# Designing a minibinder against an anti-sigma factor antagonist

The target is an anti-sigma factor antagonist from Amycolatopsis, possibly a single domain of it. Its binding site spans helices and loops, with hydrophobic patches, serines and arginines. All structures and effects on binding here are computed rather than measured, each outcome reflecting how a predicted interface is rated.

Target sequence: MHTLNDVRIEAELRQDGILLARTAGELDALGAPVLRDYLDTGLGTSDFVLDLEDVTFLGSSGLQVLLDTDAATTRRGQRWAVVGSHRAVTRPIELTGLAGLLPLRPDVPAAISWLTLPRPAAAAH

Starting binder, 84 residues: MSLEELLKDFPEDDRENLIKMFKEGVEAVKKKHKEELKKGKLTKKTKEEIIKELSDVANMPKKFKEKGVSPEILKELEKMFENE

Predicted starting complex, target first:
Amino acid sequence: MHTLNDVRIEAELRQDGILLARTAGELDALGAPVLRDYLDTGLGTSDFVLDLEDVTFLGSSGLQVLLDTDAATTRRGQRWAVVGSHRAVTRPIELTGLAGLLPLRPDVPAAISWLTLPRPAAAAH
Amino acid sequence: MSLEELLKDFPEDDRENLIKMFKEGVEAVKKKHKEELKKGKLTKKTKEEIIKELSDVANMPKKFKEKGVSPEILKELEKMFENE
């Protein structure tokens, strides 16, 4: 029986200027607001990687946080990437059709490599 | 019609994921409006917000947006929202 979940976020500012935020727990009605509050207040202007590999459930609330984050980063000219490879993360994204809308990368090294490439003059993401 | 029946054409694993997603989405809407719900007084504006938020939950699966079956799902989510 599982009635509450702790969401933990551990962040590291890398020497290349990219912020790496590792998230663990369930991103449901209780946990998603924790992530939202962090993303609203803790990112500054750094490009960042949101690492969801330790996330065990990604619900509608969590998906909405990811969408709102993409809209907000686009408005700010900030680049970001989302990392998650196991089904608790990938399947909700696939079922909702968001795989092509979110900057999903297979792992942290791939996300970092993508964020460090020169940005094309045409478009972000 | 129950969520299980409405989702019967999905593989079992997908059906379980969608049901969890819908239940969690309804709880998120309840949590967002917790104070007004505790008072038992919902303004018309808040009632409209709740319906829109439940509709957004019902339309999250890509297949429902494409097939137009979300009205039936919305009806079930409204039932879940009203149940305690």

The binder engages mainly through helix 2, where E24 hydrogen-bonds to target A29, S60 and S61, and D14 forms a salt bridge with target R91. Each trial makes replacements in the template, the best design so far.

## Trial 1

Q: What do D13E and K31L in helix 2 do together with K67N in helix 4?

A: The design ranks better and becomes the template. The longer E13 forms a salt bridge with target R87, which D13 only grazes. L31 keeps the lysine's contact with target L30 and adds A29, a plausible hydrophobic match. Position 67 stays off the interface. No single replacement can be credited.

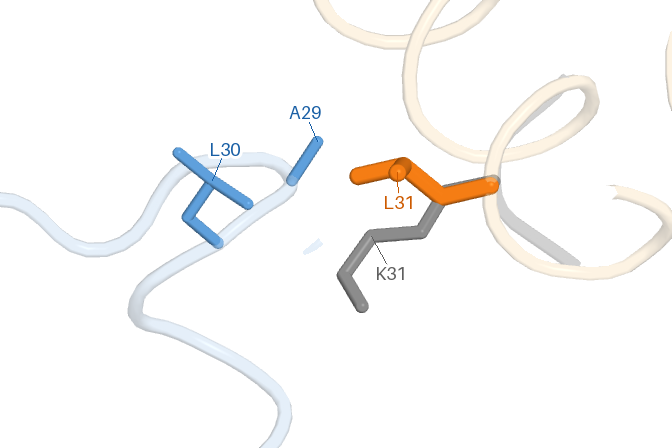
K31L beside target A29 and L30, with the old side chain gray, the new one orange and target residues blue. Dashes in these pictures mark polar contacts in a single prediction; some don't hold up in repeat predictions, and the text doesn't count them.

## Trial 2

Q: How does K65T in helix 4 fare?

A: Predicted affinity is lower, so K65 stays. The lysine hydrogen-bonds to the backbone of target T96, which threonine is probably too short to reach. The backbone hydrogen bond from binder K62 also shifts from target L95 to T96.

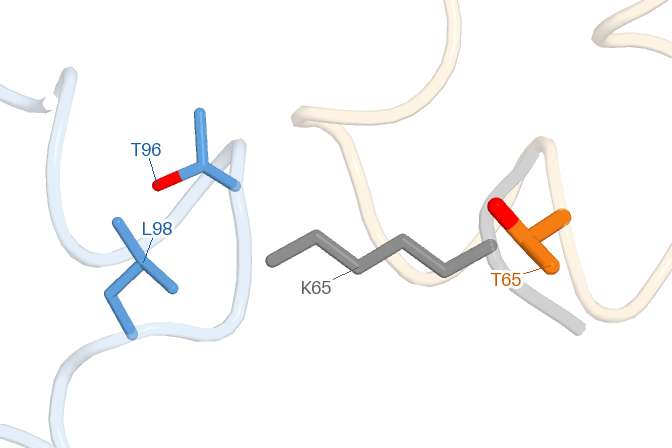
K65T with target T96 and L98.

## Trial 3

Q: What happens when E13D restores the original aspartate?

A: The ranking is about the same, and the template keeps E13. The salt bridge with target R87 fades to a marginal contact, suggesting that this pairing contributes little by itself.

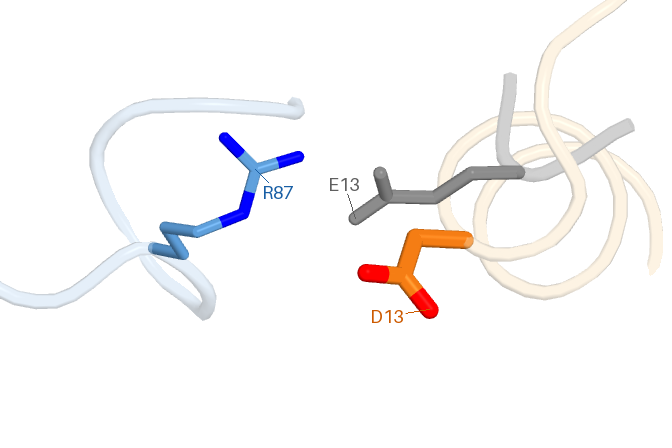
E13D with target R87.

## Trial 4

Q: What is the effect of N17Y in helix 2?

A: It is expected to help, and Y17 joins the template. Asparagine only skims target R91 and L95, whereas tyrosine rests against F57, P92 and L95 and hydrogen-bonds to the L58 backbone. A large ring with a polar tip seems well suited to this hydrophobic patch. Binder D14 also gains a salt bridge with target R87, while binder M21 trades target P92 and T96 for G59.

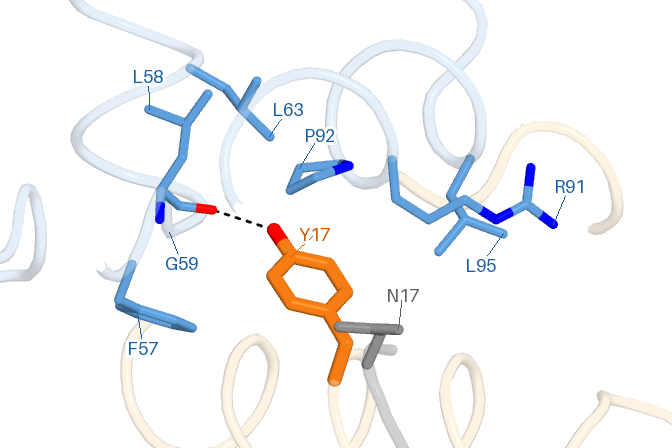
N17Y among target residues including F57, L58, P92 and L95.

## Trial 5

Q: What comes of K20R and K30R in helix 2, plus D56K in helix 3?

A: Predicted affinity hardly moves, and the template stands. R20 keeps the contact with target F57 and adds a salt bridge to E26. Binder K56 newly meets target Q64, while position 30 stays unengaged. Binder E27 and K62 also pick up target A29 and T96, respectively. Extra contacts need not improve a ranking.

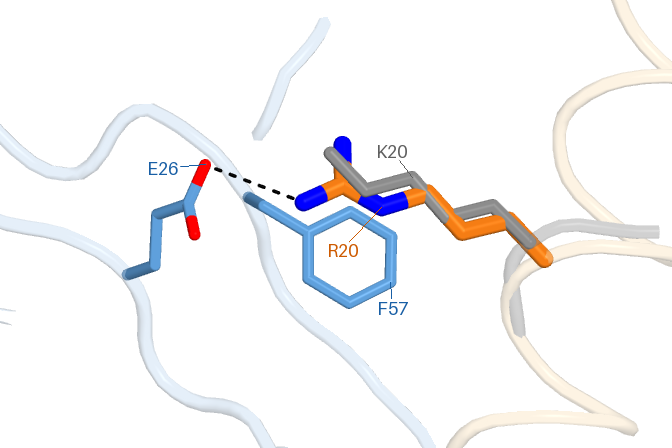
K20R with target E26 and F57.

## Trial 6

Q: How do K20W and G25H in helix 2 fare with M60Q in helix 3?

A: The design ranks far worse and is dropped. W20 still lies against target F57, and H25 hydrogen-bonds to target S60, which glycine only brushes. However, polar Q60 gives up methionine's packing against target S60 and L63. Binder E24 loses its bond to the target S60 side chain, and binder K62 loses target L95 and G97. Crowding at position 25 and lost hydrophobic packing may both contribute.

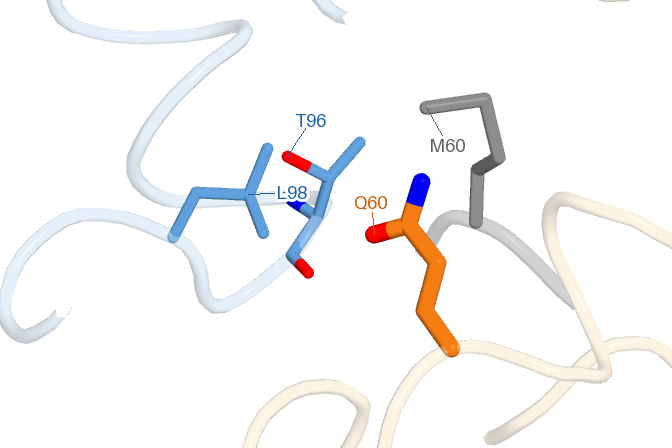
M60Q near target T96 and L98, with the old binder laid onto the new pose.

## Trial 7

Q: What about K20R with the loop replacements F10I and E84N?

A: The result is roughly a tie, so none is kept. R20 again pairs with target E26, and position 84 remains off the interface. Binder positions 10 and 18 both lose contact with target L95, a loss that appears tolerable in this combination.

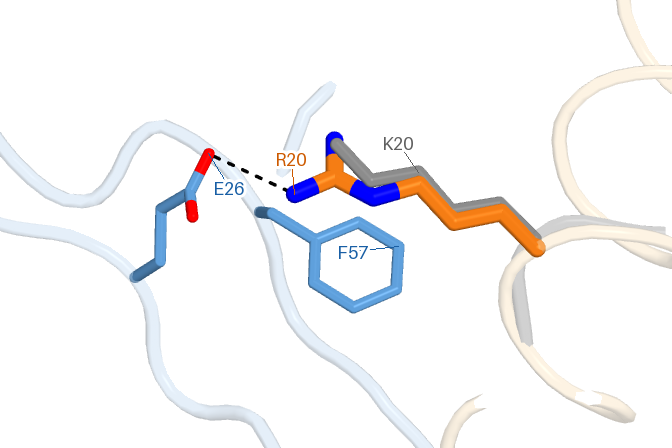
K20R beside target E26 and F57.

## Trial 8

Q: What follows from K20F combined with K62I and K65S in helix 4?

A: Predicted affinity is far lower, and the template is unchanged. F20 retains target F57. I62 moves its backbone bond from target L95 to T96, and its packing from G97 to L98 and L101. S65 loses the bond to target T96, and binder E24 no longer packs against target S60. Losing K65 echoes trial 2, but its share of the drop is unknown.

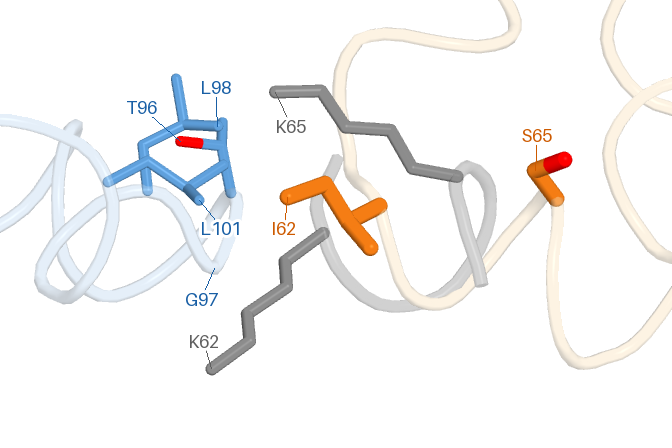
K62I and K65S near target T96, G97, L98 and L101, with the old binder laid onto the new pose.

## Trial 9

Q: What does K20R do alone?

A: It ranks about level with the template, which keeps K20. Both side chains lie against target F57, and only arginine forms a salt bridge with E26. The cost of pulling those charges out of water may offset their attraction.

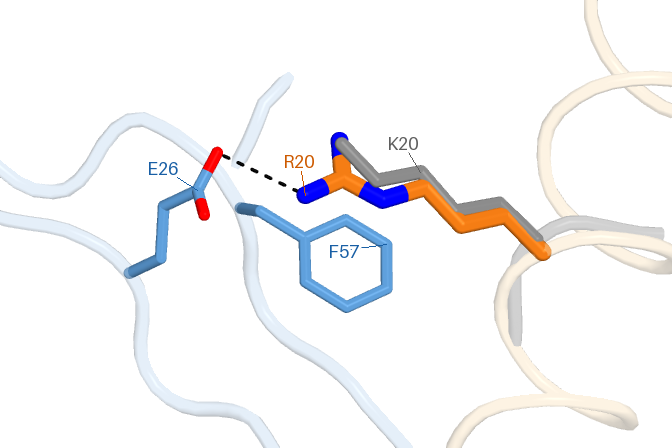
K20R near target E26 and F57.

## Trial 10

Q: How does the reversal L31K compare?

A: No real change in binding is predicted, and L31 stays. Leucine now touches target A29, while lysine touches L30, probably through its hydrocarbon stem. Neither this reversal nor E13D pins down the source of the gain in trial 1.

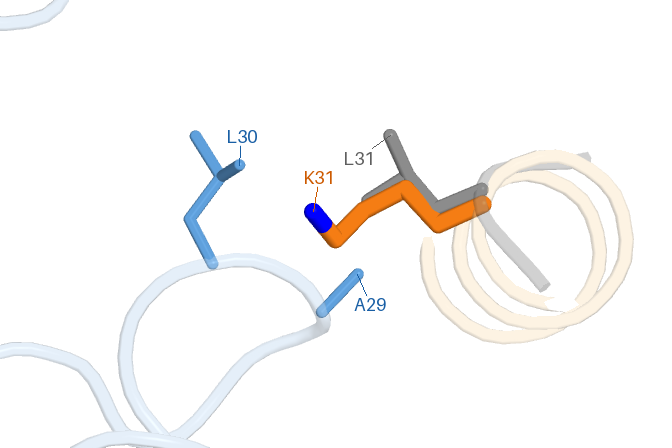
L31K with target A29 and L30.

## Trial 11

Q: What do D14H and K20E in helix 2 do alongside K65S?

A: Together they are expected to hurt, and they are discarded. H14 touches target R91 and L95 but lacks aspartate's salt bridges to R87 and R91. S65 loses the bond to target T96. E20 keeps target F57, and binder E13 gains a backbone hydrogen bond with target R91. The lost polar contacts are plausible causes, though their effects are not separated.

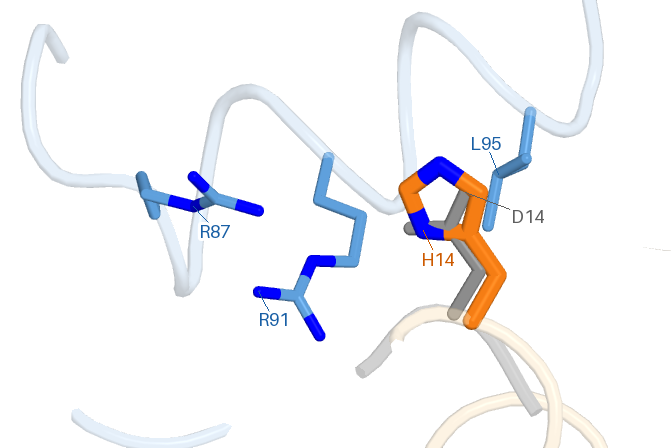
D14H with target R87, R91 and L95.

## Trial 12

Q: What is the effect of S2T in the N-terminal loop?

A: The ranking holds about steady, and S2 remains. Neither serine nor threonine makes lasting contact with the target.

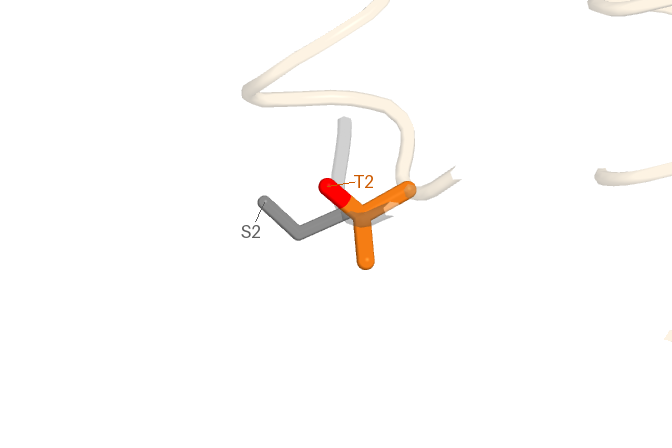
S2T, with no target residue close enough to draw.

## Trial 13

Q: How does K62L in helix 4 fare?

A: Predicted affinity is similar, so K62 stays. Leucine preserves the backbone bond to target L95 and the contact with G97, and adds T96. A bond between backbones needs no particular side chain, which may explain the tolerance.

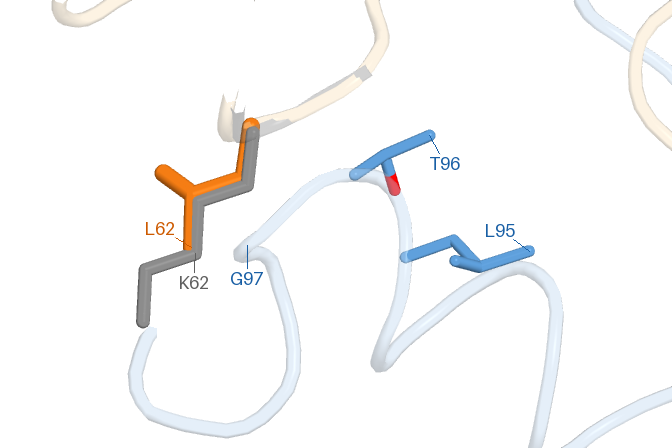
K62L with target L95, T96 and G97.

## Trial 14

Q: What happens with G25D in helix 2?

A: The design is far inferior by the score and is set aside. Aspartate turns a glancing contact with target S60 into a hydrogen bond, but its neighbours suffer. Binder M21 loses target S60. Binder E24 loses its bond to the target A29 backbone and its contact with G59, and sits near the like charge of target D28. The added side chain appears to disturb a close fit.

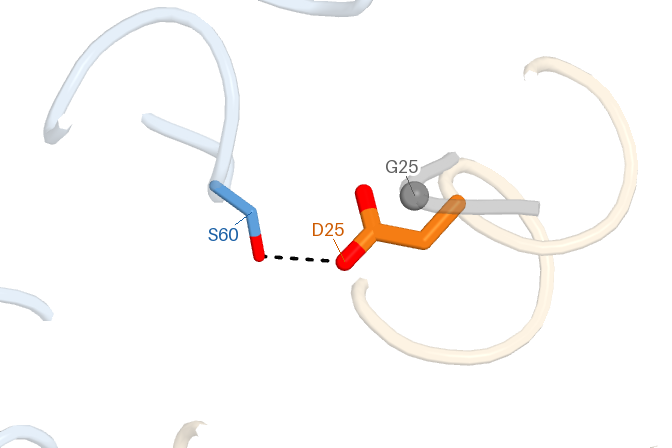
G25D with target S60.

## Trial 15

Q: What does G25P do?

A: It ranks far worse, so G25 stays. Proline, like glycine, scarcely meets target S60, yet binder E24 loses target F57 and G59 and again approaches D28. Binder M21 loses target G59 too. Added bulk may again be responsible, perhaps compounded by proline's tendency to distort helices.

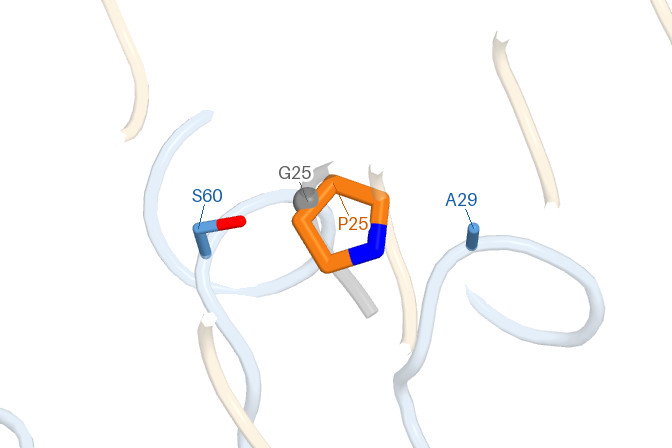
G25P with target A29 and S60.

## Trial 16

Q: How do Y17F and M21L in helix 2 fare with K62L?

A: The combination ranks worse and is not kept. F17 retains the ring contacts but has no hydroxyl to bond with the target L58 backbone. L21 keeps target S60 but loses G59. L62 makes the same contacts as in trial 13, where it is neutral, so the cause probably lies with Y17F, M21L or both.

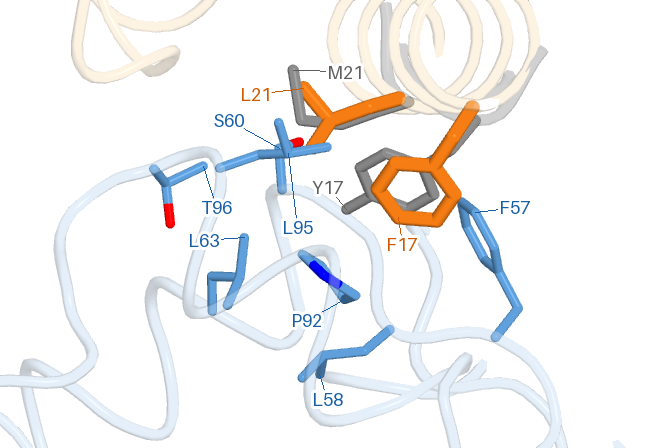
Y17F and M21L among target residues including F57, L58, S60, P92 and L95.

## The final design

The best design comes from trial 4 and carries D13E, N17Y, K31L and K67N. It ranks far better than the start, and its interface is predicted with confidence.

Final sequence: MSLEELLKDFPEEDREYLIKMFKEGVEAVKLKHKEELKKGKLTKKTKEEIIKELSDVANMPKKFKENGVSPEILKELEKMFENE

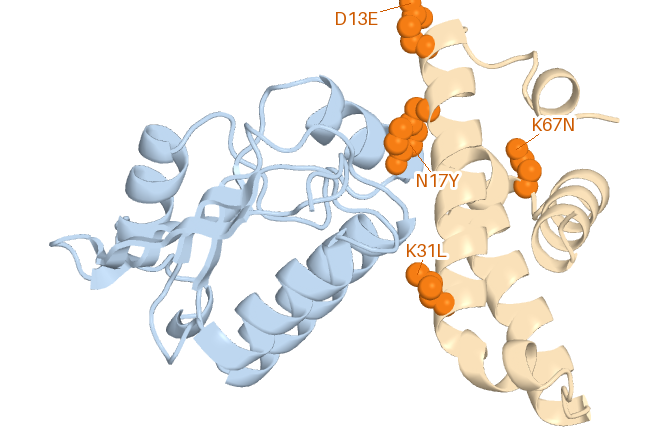
The whole final complex, with the target pale blue, the binder pale orange and side chains that differ from the start as orange spheres.

## What this target wants

The predictions favor an interface built on binder helix 2. Tyrosine at position 17 covers target F57, P92 and L95 while bonding to the L58 backbone. Glutamate at 24 bonds to target A29, S60 and S61, and aspartate at 14 pairs with target R87 and R91. Methionines at binder positions 21 and 60 pack around target S60. The individual value of these acids and methionines is inferred, since none is replaced alone.

In helix 4, the predictions favor a long lysine at 65 to reach the target T96 backbone, while either lysine or leucine at 62 preserves the backbone bond to target L95. An extra salt bridge from binder position 20 brings no evident gain. Avoid shortening binder K65 and, above all, replacing binder G25, where the modelled fit seems to leave little room for a side chain.